Biochemist: The target is the OTU domain of the RNA replication protein of Citrus leprosis virus C: LTVIQVPGDGNCLYYCFVKACLYRGISVCDLKSRLRDSPYFLEVAKLARDAGEDEFLDSLERDGVYGNKFTLILISKTFNVNICVHLKGGRELITHFISNKGSRFIHLQLEHSHYSLLVPC

The starting nanobody, numbered sequentially like the target, is: ELQLVESGGGLVQAGGSLTVSCAASGFKLSLVYMGWSRQAPGKERELVAYIDPDGSTYYEDTVKGRFTISRDNAKNTLYLQMNSLKPEDTAMYYCARENFRGFRFGYWGQGTQVTVSG

Here is the predicted structure of the unmutated complex.
């Protein structure tokens, strides 16, 4: 897999999906708007709240606030895509966000809080 | 608001058993990766075991077969049953929750001391 670089300004998670062309002509701002309007938004917001997470909503509303696990869950549900996060470092958790009905896989690399998109060579 | 409170540590003879507990508040521990780490004096903190939301478990090789991680979702409490304890198991034991941004353990309690003599 080849790493596709994205800006490191706190929007890197979202840039990866913009570059993956999940929705034609989308900007980070447009992607966040689509996620706020998702039919899955309330379900995921409740999940995040019950898990003790406190940045999910801020990230969707404010520029430069990092997305996280719940952002990825919402993207996976909203766009019906599977997401595989490849972590660097020994004891990190390996995680996948699976849409049971989608066949497309988006691969991300996470290194030091920075997301990058991974594509086939 | 979020709290992890470990308890149940103490002094135990080599070959003995001990269970440590972690009471969680402010979140449902069944929805996230939860784990136990330990740190001996002068050593790096090391992951001991974790349990995922589905109930699947992981154990570091030196404790596999001797330690059991479990949870009681109704009490929102995580457990580590430690059997066949060795002096090398002496450490401060920390309950941990995953960090949602980094996909690693990133939120810890104050710890409970386990000391194995003999």
């Amino acid at each position: 897999l080849t790493v596709i670089q994205v800006p490191g300004d706190g929007n890197c998670l979202y840039y990866c999906f913009v570059k993956a062309c999940l929705y034609r002509g989308i900007s980070v701002c447009d992607l966040k708007s689509r996620l706020r309007d998702s039919p899955y938004f309330l379900e995921v917001a409740k999940l995040a709240r019950d898990a003790g997470e406190d940045e999910f909503l801020d990230s969707l509303e404010r520029d430069g606030v990092y997305g996280n696990k719940f952002t990825l869950i919402l993207i996976s549900k909203t766009f019906n895509v599977n997401i595989c996060v490849h972590l660097k470092g020994g004891r990190e958790l390996i995680t996948h966000f699976i849409s049971n009905k989608g066949s497309r896989f988006i691969h991300l690399q996470l290194e030091h809080s920075h997301y990058s998109l991974l594509v086939p060579c | 608001e979020l709290q992890l409170v470990e308890s149940g540590g103490g002094l135990v003879q080599a070959g003995g058993s001990l269970t440590v507990s972690c009471a969680a508040s402010g979140f449902k521990l069944s929805l996230v990766y939860m784990g136990w780490s330990r740190q001996a004096p002068g050593k790096e903190r090391e992951l001991v075991a974790y349990i995922d939301p589905d109930g699947s478990t992981y154990y570091e090789d030196t404790v596999k077969g001797r330690f059991t991680i479990s949870r009681d979702n109704a009490k929102n409490t995580l457990y580590l049953q430690m059997n066949s304890l060795k002096p090398e198991d002496t450490a401060m034991y920390y309950c941990a929750r995953e960090n949602f941004r980094g996909f690693r353990f990133g939120y810890w309690g104050q710890g409970t001391q386990v000391t194995v003599s003999g």

Structural biologist: Every structure and binding effect we discuss is a computed prediction, not a measurement.

Biochemist: What do Gly102 to Thr and Phe103 to Leu do in the binder's CDR3?

Structural biologist: They give a better predicted binder, which becomes the incumbent, the design that further edits build on. Gly102 only grazes the target, whereas Thr102 rests against target His112. Leu103 keeps target Lys69, Val85 and Leu110, trading Leu72 and Leu87 for packing and a backbone hydrogen bond with His96. Neither edit can take sole credit.

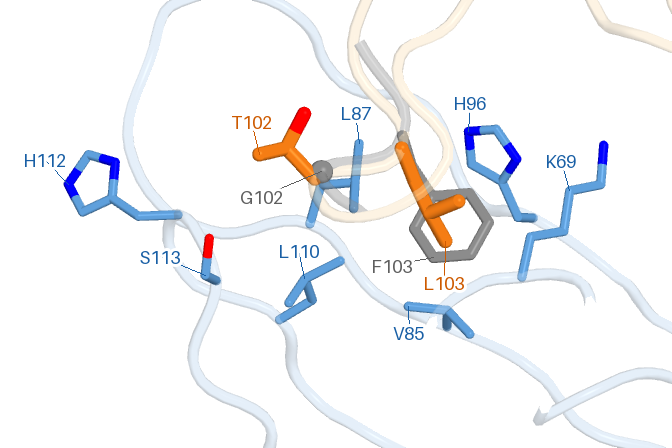
Gly102 to Thr and Phe103 to Leu, with old side chains gray, new ones orange, and target residues including Lys69, His96 and His112 blue. Throughout, dashed lines are the polar contacts of just the one model drawn; some don't hold up in repeat predictions, and the text doesn't count them.

Biochemist: And Thr102 to Ile?

Structural biologist: The mutant is a comparable predicted binder, so Thr stays. Both side chains meet target His112, suggesting the hydroxyl is dispensable.

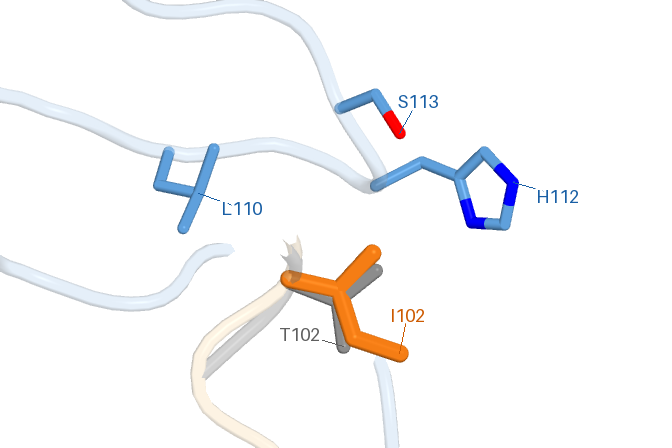
Thr102 to Ile beside target Leu110, His112 and Ser113.

Biochemist: What about Glu98 to Ser with Thr102 to Ser?

Structural biologist: That is a far poorer predicted binder, with no reliable placement on the target. Binder Glu98 forms a salt bridge with target Lys69 that serine cannot replace. This is a plausible cause, though position 102 changes too.

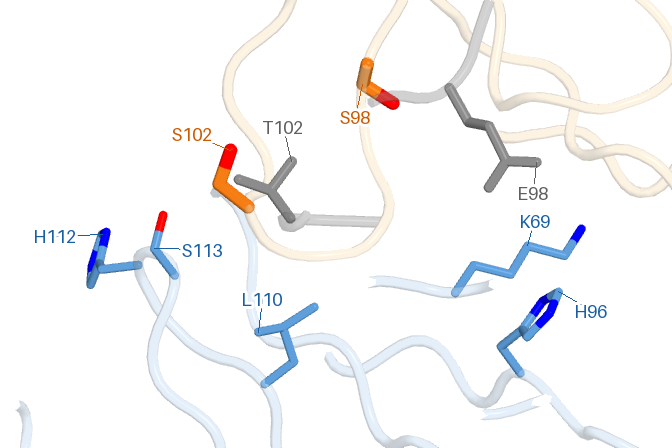
Glu98 to Ser and Thr102 to Ser, with target Lys69 and His112.

Biochemist: Leu31 to Val in CDR1, together with Leu103 to Phe?

Structural biologist: Predicted binding is about level, and the incumbent stands. Val31 covers the same helical target residues as leucine: Leu47, Asp50 and Ala51. Phe103 reaches more of the target, including Leu72 and Phe97, but gives up His96.

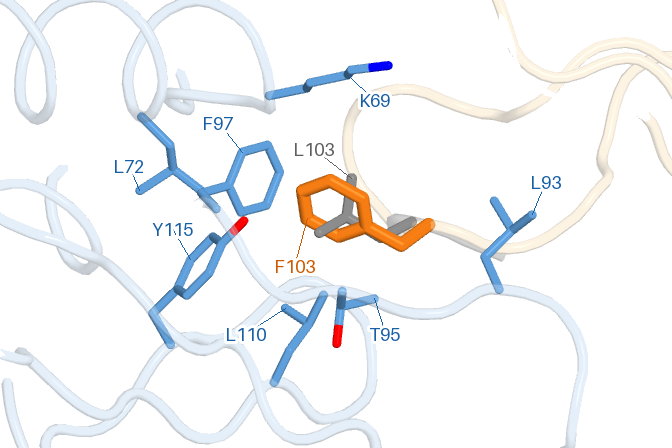
Leu103 to Phe among target Lys69, Leu72, Phe97 and Leu110.

Biochemist: How does Phe100 to Leu fare?

Structural biologist: It makes a slightly better predicted binder and is carried forward. This CDR3 residue still lies against target Glu53, Lys69 and Phe70, with a hydrogen bond between its backbone and that of Lys69. It lets go of target Ala51 and Asn68, so the contacts do not readily explain the gain.

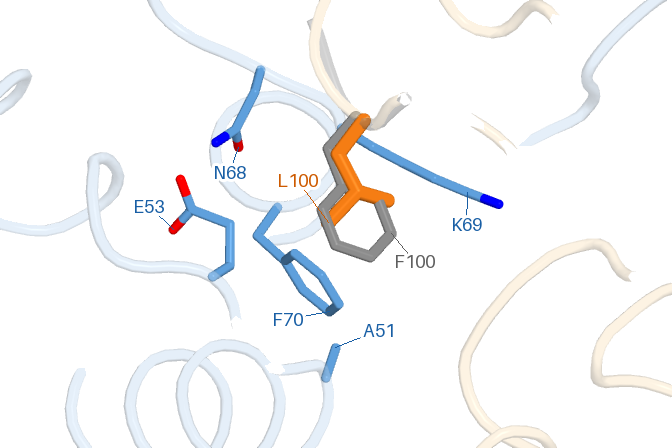
Phe100 to Leu beside target Ala51, Glu53, Lys69 and Phe70.

Biochemist: What if Leu31 to Val accompanies Asp52 to Lys?

Structural biologist: This mutant is neither a better nor a poorer predicted binder, and is set aside. Val31 preserves the helix contacts, while position 52 in CDR2 has no lasting contact with either charge.

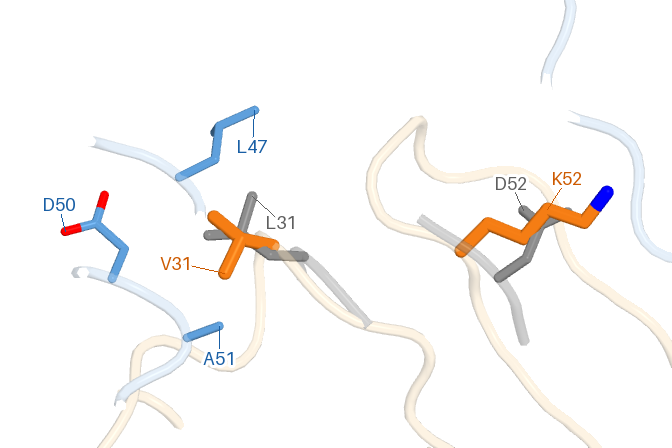
Leu31 to Val and Asp52 to Lys, with target Leu47, Asp50 and Ala51.

Biochemist: And Asp52 to Lys alone?

Structural biologist: The prediction hardly moves, so Asp stays. Lys52 merely brushes target Thr95, probably too peripheral for its charge to matter.

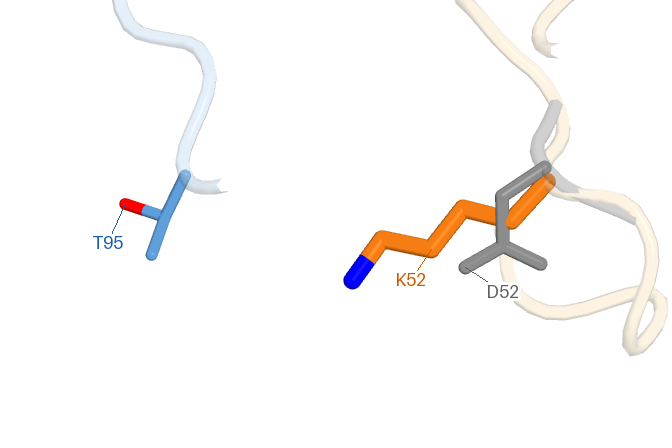
Asp52 to Lys near target Thr95.

Biochemist: Suppose Asp52 to Lys comes with Thr57 to Leu and Tyr58 to Gly?

Structural biologist: We get a similar predicted binder and keep the incumbent. Lys52 again skims target Thr95, and CDR2 positions 57 and 58 make no persistent contact before or after.

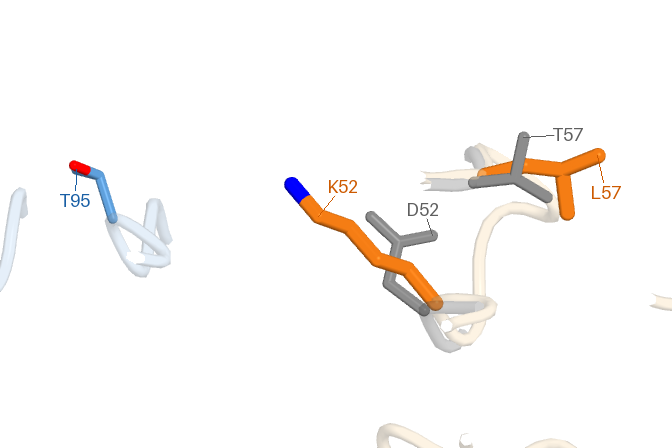
Asp52 to Lys and Thr57 to Leu, with target Thr95.

Biochemist: Back in CDR3, what about Leu100 to Ile with Arg101 to Asn?

Structural biologist: The pair yields a poorer predicted binder and is dropped. Ile100 retains leucine's contacts. Arg101 forms a salt bridge with target Glu55 and leans on Tyr66 and Ser113, whereas the shorter, neutral Asn makes only glancing contacts. Binder Thr102 also loses target His112. The loop may sit less snugly, through either edit.

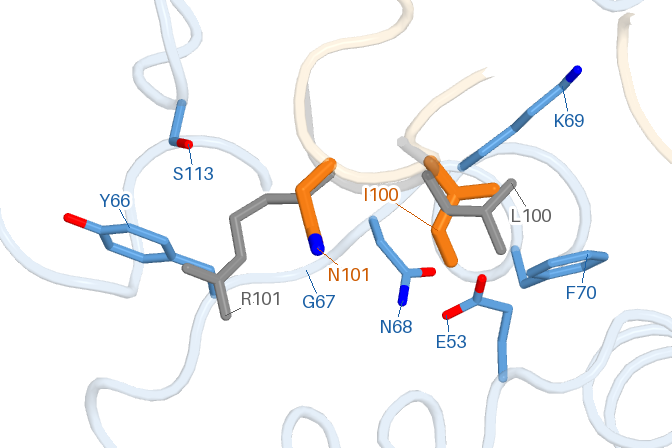
Leu100 to Ile and Arg101 to Asn, with target Tyr66, Lys69, Phe70 and Ser113.

Biochemist: Glu98 to Ala plus Leu103 to Glu?

Structural biologist: This is a much poorer predicted binder, lacking any convincing bound arrangement. Alanine cannot pair with target Lys69, and glutamate puts a charge where leucine meets the greasy target residues Val85 and Leu110. Either could be costly.

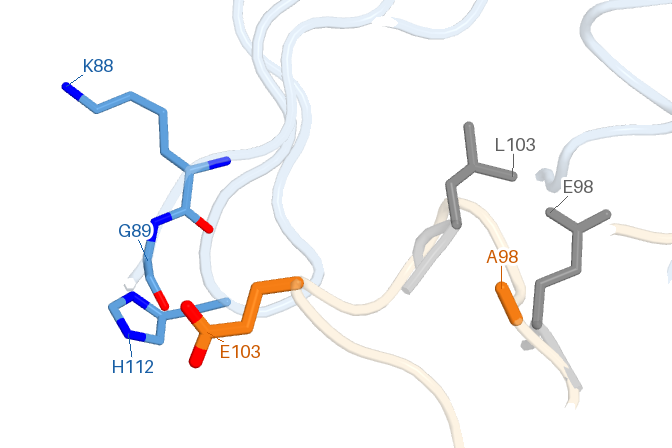
Glu98 to Ala and Leu103 to Glu, with the old binder overlaid on the new pose near target Lys88, Gly89 and His112.

Biochemist: What comes of Leu31 to Val, Tyr58 to Gly and Gly106 to Gln?

Structural biologist: A slightly better predicted binder results, and all three edits join the incumbent. Val31 keeps target Asp50 and Ala51 but loses Leu47, Gly58 just grazes target Leu93, and Gln106 in CDR3 makes no stable contact. Elsewhere, binder Tyr33 exchanges target His96 for Lys69 and Ile94, and the binder's own framework Leu47 gains target Leu93. The benefit may therefore be indirect.

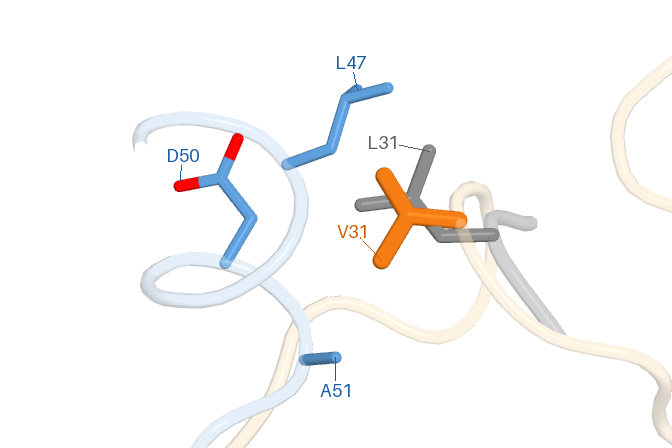
Leu31 to Val beside target Leu47, Asp50 and Ala51.

Biochemist: How about Phe27 to His in CDR1?

Structural biologist: It is a poorer predicted binder, so Phe remains. His27 keeps target Ala51, adds a hydrogen bond to its backbone and reaches Gly52. However, binder Leu47 loses target Leu93 and Ile94, and binder Arg104 approaches the like-charged target Arg91. Those distant changes may outweigh the new bond.

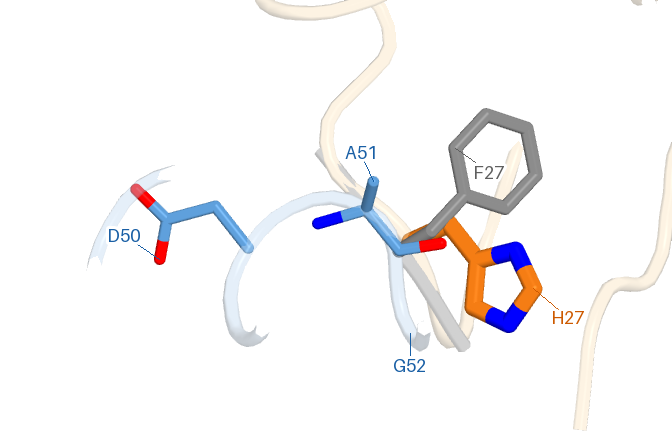
Phe27 to His beside target Asp50, Ala51 and Gly52.

Biochemist: And Phe27 to Tyr with Phe105 to Arg?

Structural biologist: The mutant is a far poorer predicted binder, and its position on the target is uncertain. In the incumbent, Phe27 touches target Ala51 and CDR3's Phe105 covers target Ile94. A charged arginine may suit that hydrophobic spot badly, but the edits are not separated.

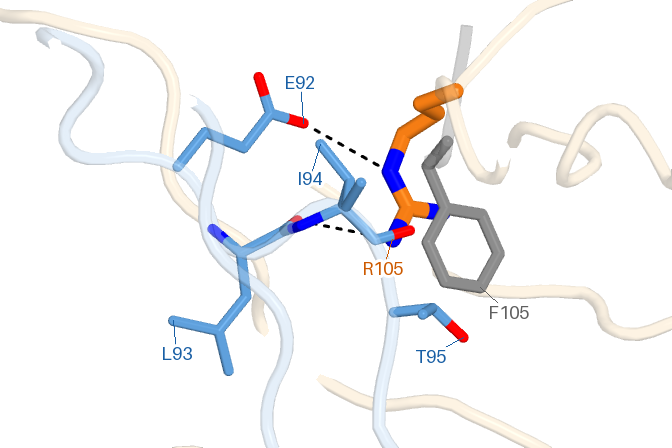
Phe105 to Arg, with the old binder overlaid on the new pose near target Glu92, Leu93 and Ile94.

Biochemist: What of Tyr50 to Phe, Gly58 to Trp and Arg101 to Val?

Structural biologist: They give a roughly equivalent predicted binder and are not kept. In CDR2, Phe50 holds target Ile94 but loses Leu93, and Trp58 finds no steady partner. Val101 retains only target Ser113, so the salt bridge to Glu55 appears dispensable, at least here.

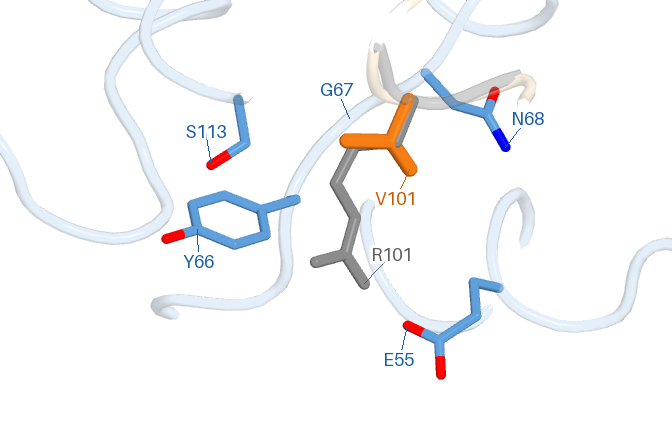
Arg101 to Val with target Glu55, Tyr66 and Ser113.

Biochemist: What does Leu103 to Phe do by itself?

Structural biologist: Predicted binding is essentially unchanged, and Leu stays. The ring keeps leucine's partners and adds target Leu72 and Leu87 without benefit. That hints that replacing Gly102 mattered in the first mutant, although the background now differs.

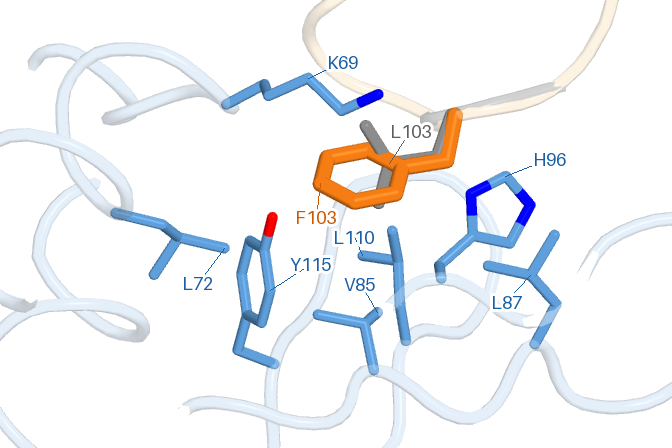
Leu103 to Phe among target Leu72, Val85, Leu87 and Leu110.

Biochemist: Phe27 to Tyr with Tyr33 to Asp?

Structural biologist: This is an equally good predicted binder, or nearly so, and the incumbent holds. Tyr27 still meets target Ala51. Asp33 swaps packing against target Lys69 and Ile94 for a salt bridge with Lys69, perhaps an even trade. Tolerance of Tyr27 here casts more suspicion on the earlier Arg105.

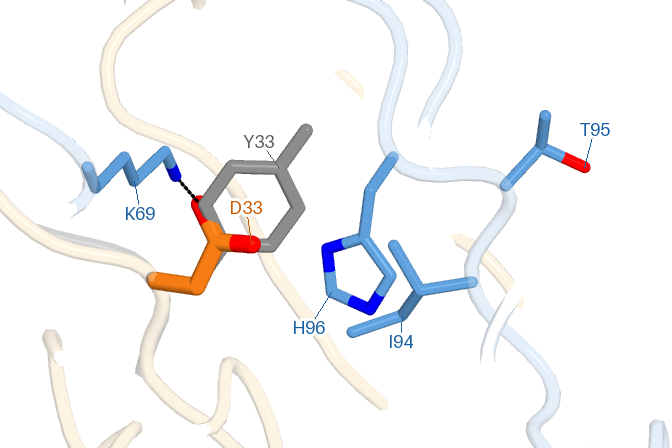
Tyr33 to Asp near target Lys69 and Ile94.

Biochemist: What happens with Tyr50 to Phe and Leu100 to Phe?

Structural biologist: They make a poorer predicted binder and are discarded. Phe100 regains target Ala51, but Phe50 comes away from target Leu93 and Ile94, and binder Tyr33 loses target Lys69 and Ile94. This fits the earlier slight preference for Leu100, though either edit may contribute.

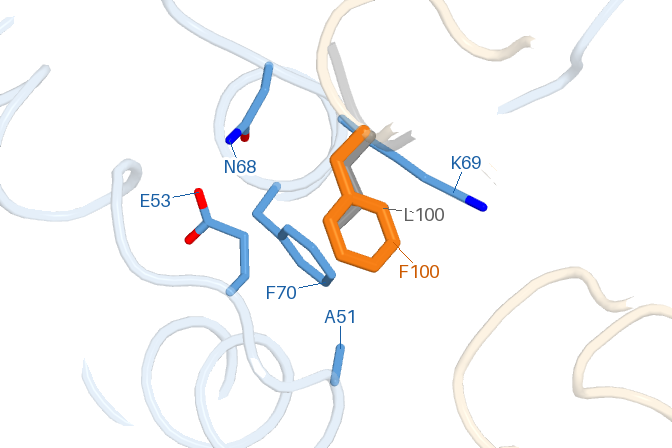
Leu100 to Phe beside target Ala51, Lys69 and Phe70.

Biochemist: And Lys28 to Tyr, Leu103 to Trp and Arg104 to Gln?

Structural biologist: The result is a poorer predicted binder than the incumbent. Tyr28 keeps the backbone hydrogen bond to target Asp50 but forfeits the salt bridge. Gln104 loses arginine's hydrogen bond to the backbone of target Lys88 and scarcely reaches Leu87. Trp103 packs more widely and hydrogen-bonds to target Tyr115, yet that may not offset the losses, or its bulk may itself cost something.

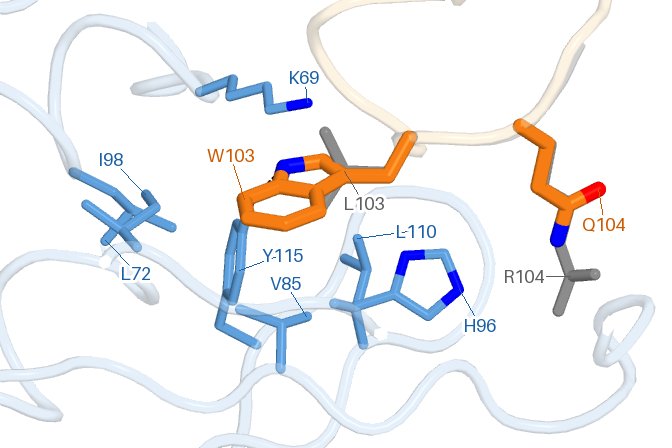
Leu103 to Trp and Arg104 to Gln, with target Leu72, Val85, Leu110 and Tyr115.

Biochemist: What about Leu100 to Asp?

Structural biologist: It is a slightly poorer predicted binder, so Leu is retained. The backbone hydrogen bond to target Lys69 and the contact with Phe70 survive, but packing against Glu53, Asn68 and Lys69 goes. A backbone bond needs no particular side chain, which may soften the loss.

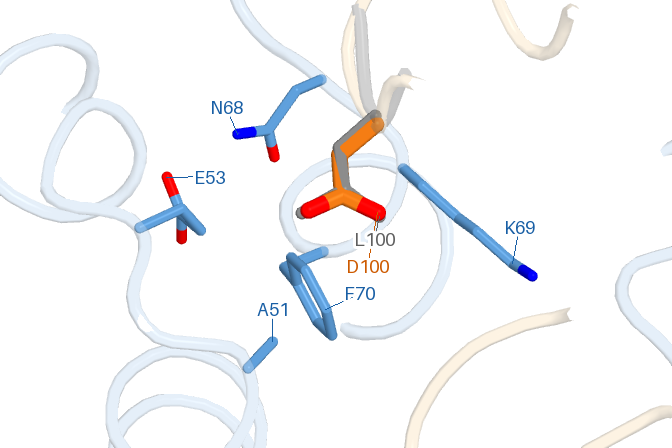
Leu100 to Asp beside target Glu53, Asn68, Lys69 and Phe70.

Biochemist: Which design comes out best overall?

Structural biologist: The incumbent, a far better predicted binder than the start, with a confidently modelled interface. It carries Leu31 to Val, Tyr58 to Gly, Phe100 to Leu, Gly102 to Thr, Phe103 to Leu and Gly106 to Gln.

Its sequence is: ELQLVESGGGLVQAGGSLTVSCAASGFKLSVVYMGWSRQAPGKERELVAYIDPDGSTGYEDTVKGRFTISRDNAKNTLYLQMNSLKPEDTAMYYCARENLRTLRFQYWGQGTQVTVSG

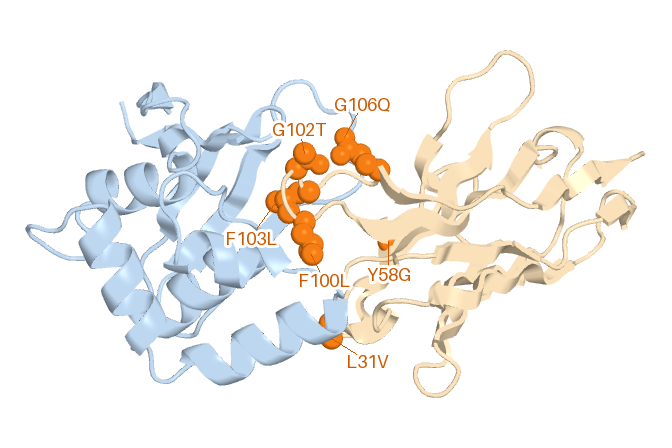
The whole final complex, with the target pale blue, the binder pale orange and side chains that differ from the start as orange spheres.

Biochemist: So what does this target want from a binder?

Structural biologist: The predictions favor an interface led by CDR3. An acid at 98 pairs with target Lys69, and leucine at 100 lies against target Lys69 and Phe70. Thr or Ile at 102 meets target His112, while Leu or Phe at 103 suits target Val85 and Leu110. Binder Leu47, Tyr50 and Phe105 give hydrophobic cover to the target's Leu93 and Ile94 patch. In CDR1, Phe27 and an aliphatic residue at 31 suit the target helix around Ala51. Binder Lys28 and Arg104 seem worth keeping, whereas 52, 57 and 58 are permissive.

The predictions disfavor His at 27 and, mildly, Asp at 100. Judging only from combined edits, they also argue against removing Glu98 or putting charge at 103 or 105. Extra contacts alone do not guarantee a better predicted binder.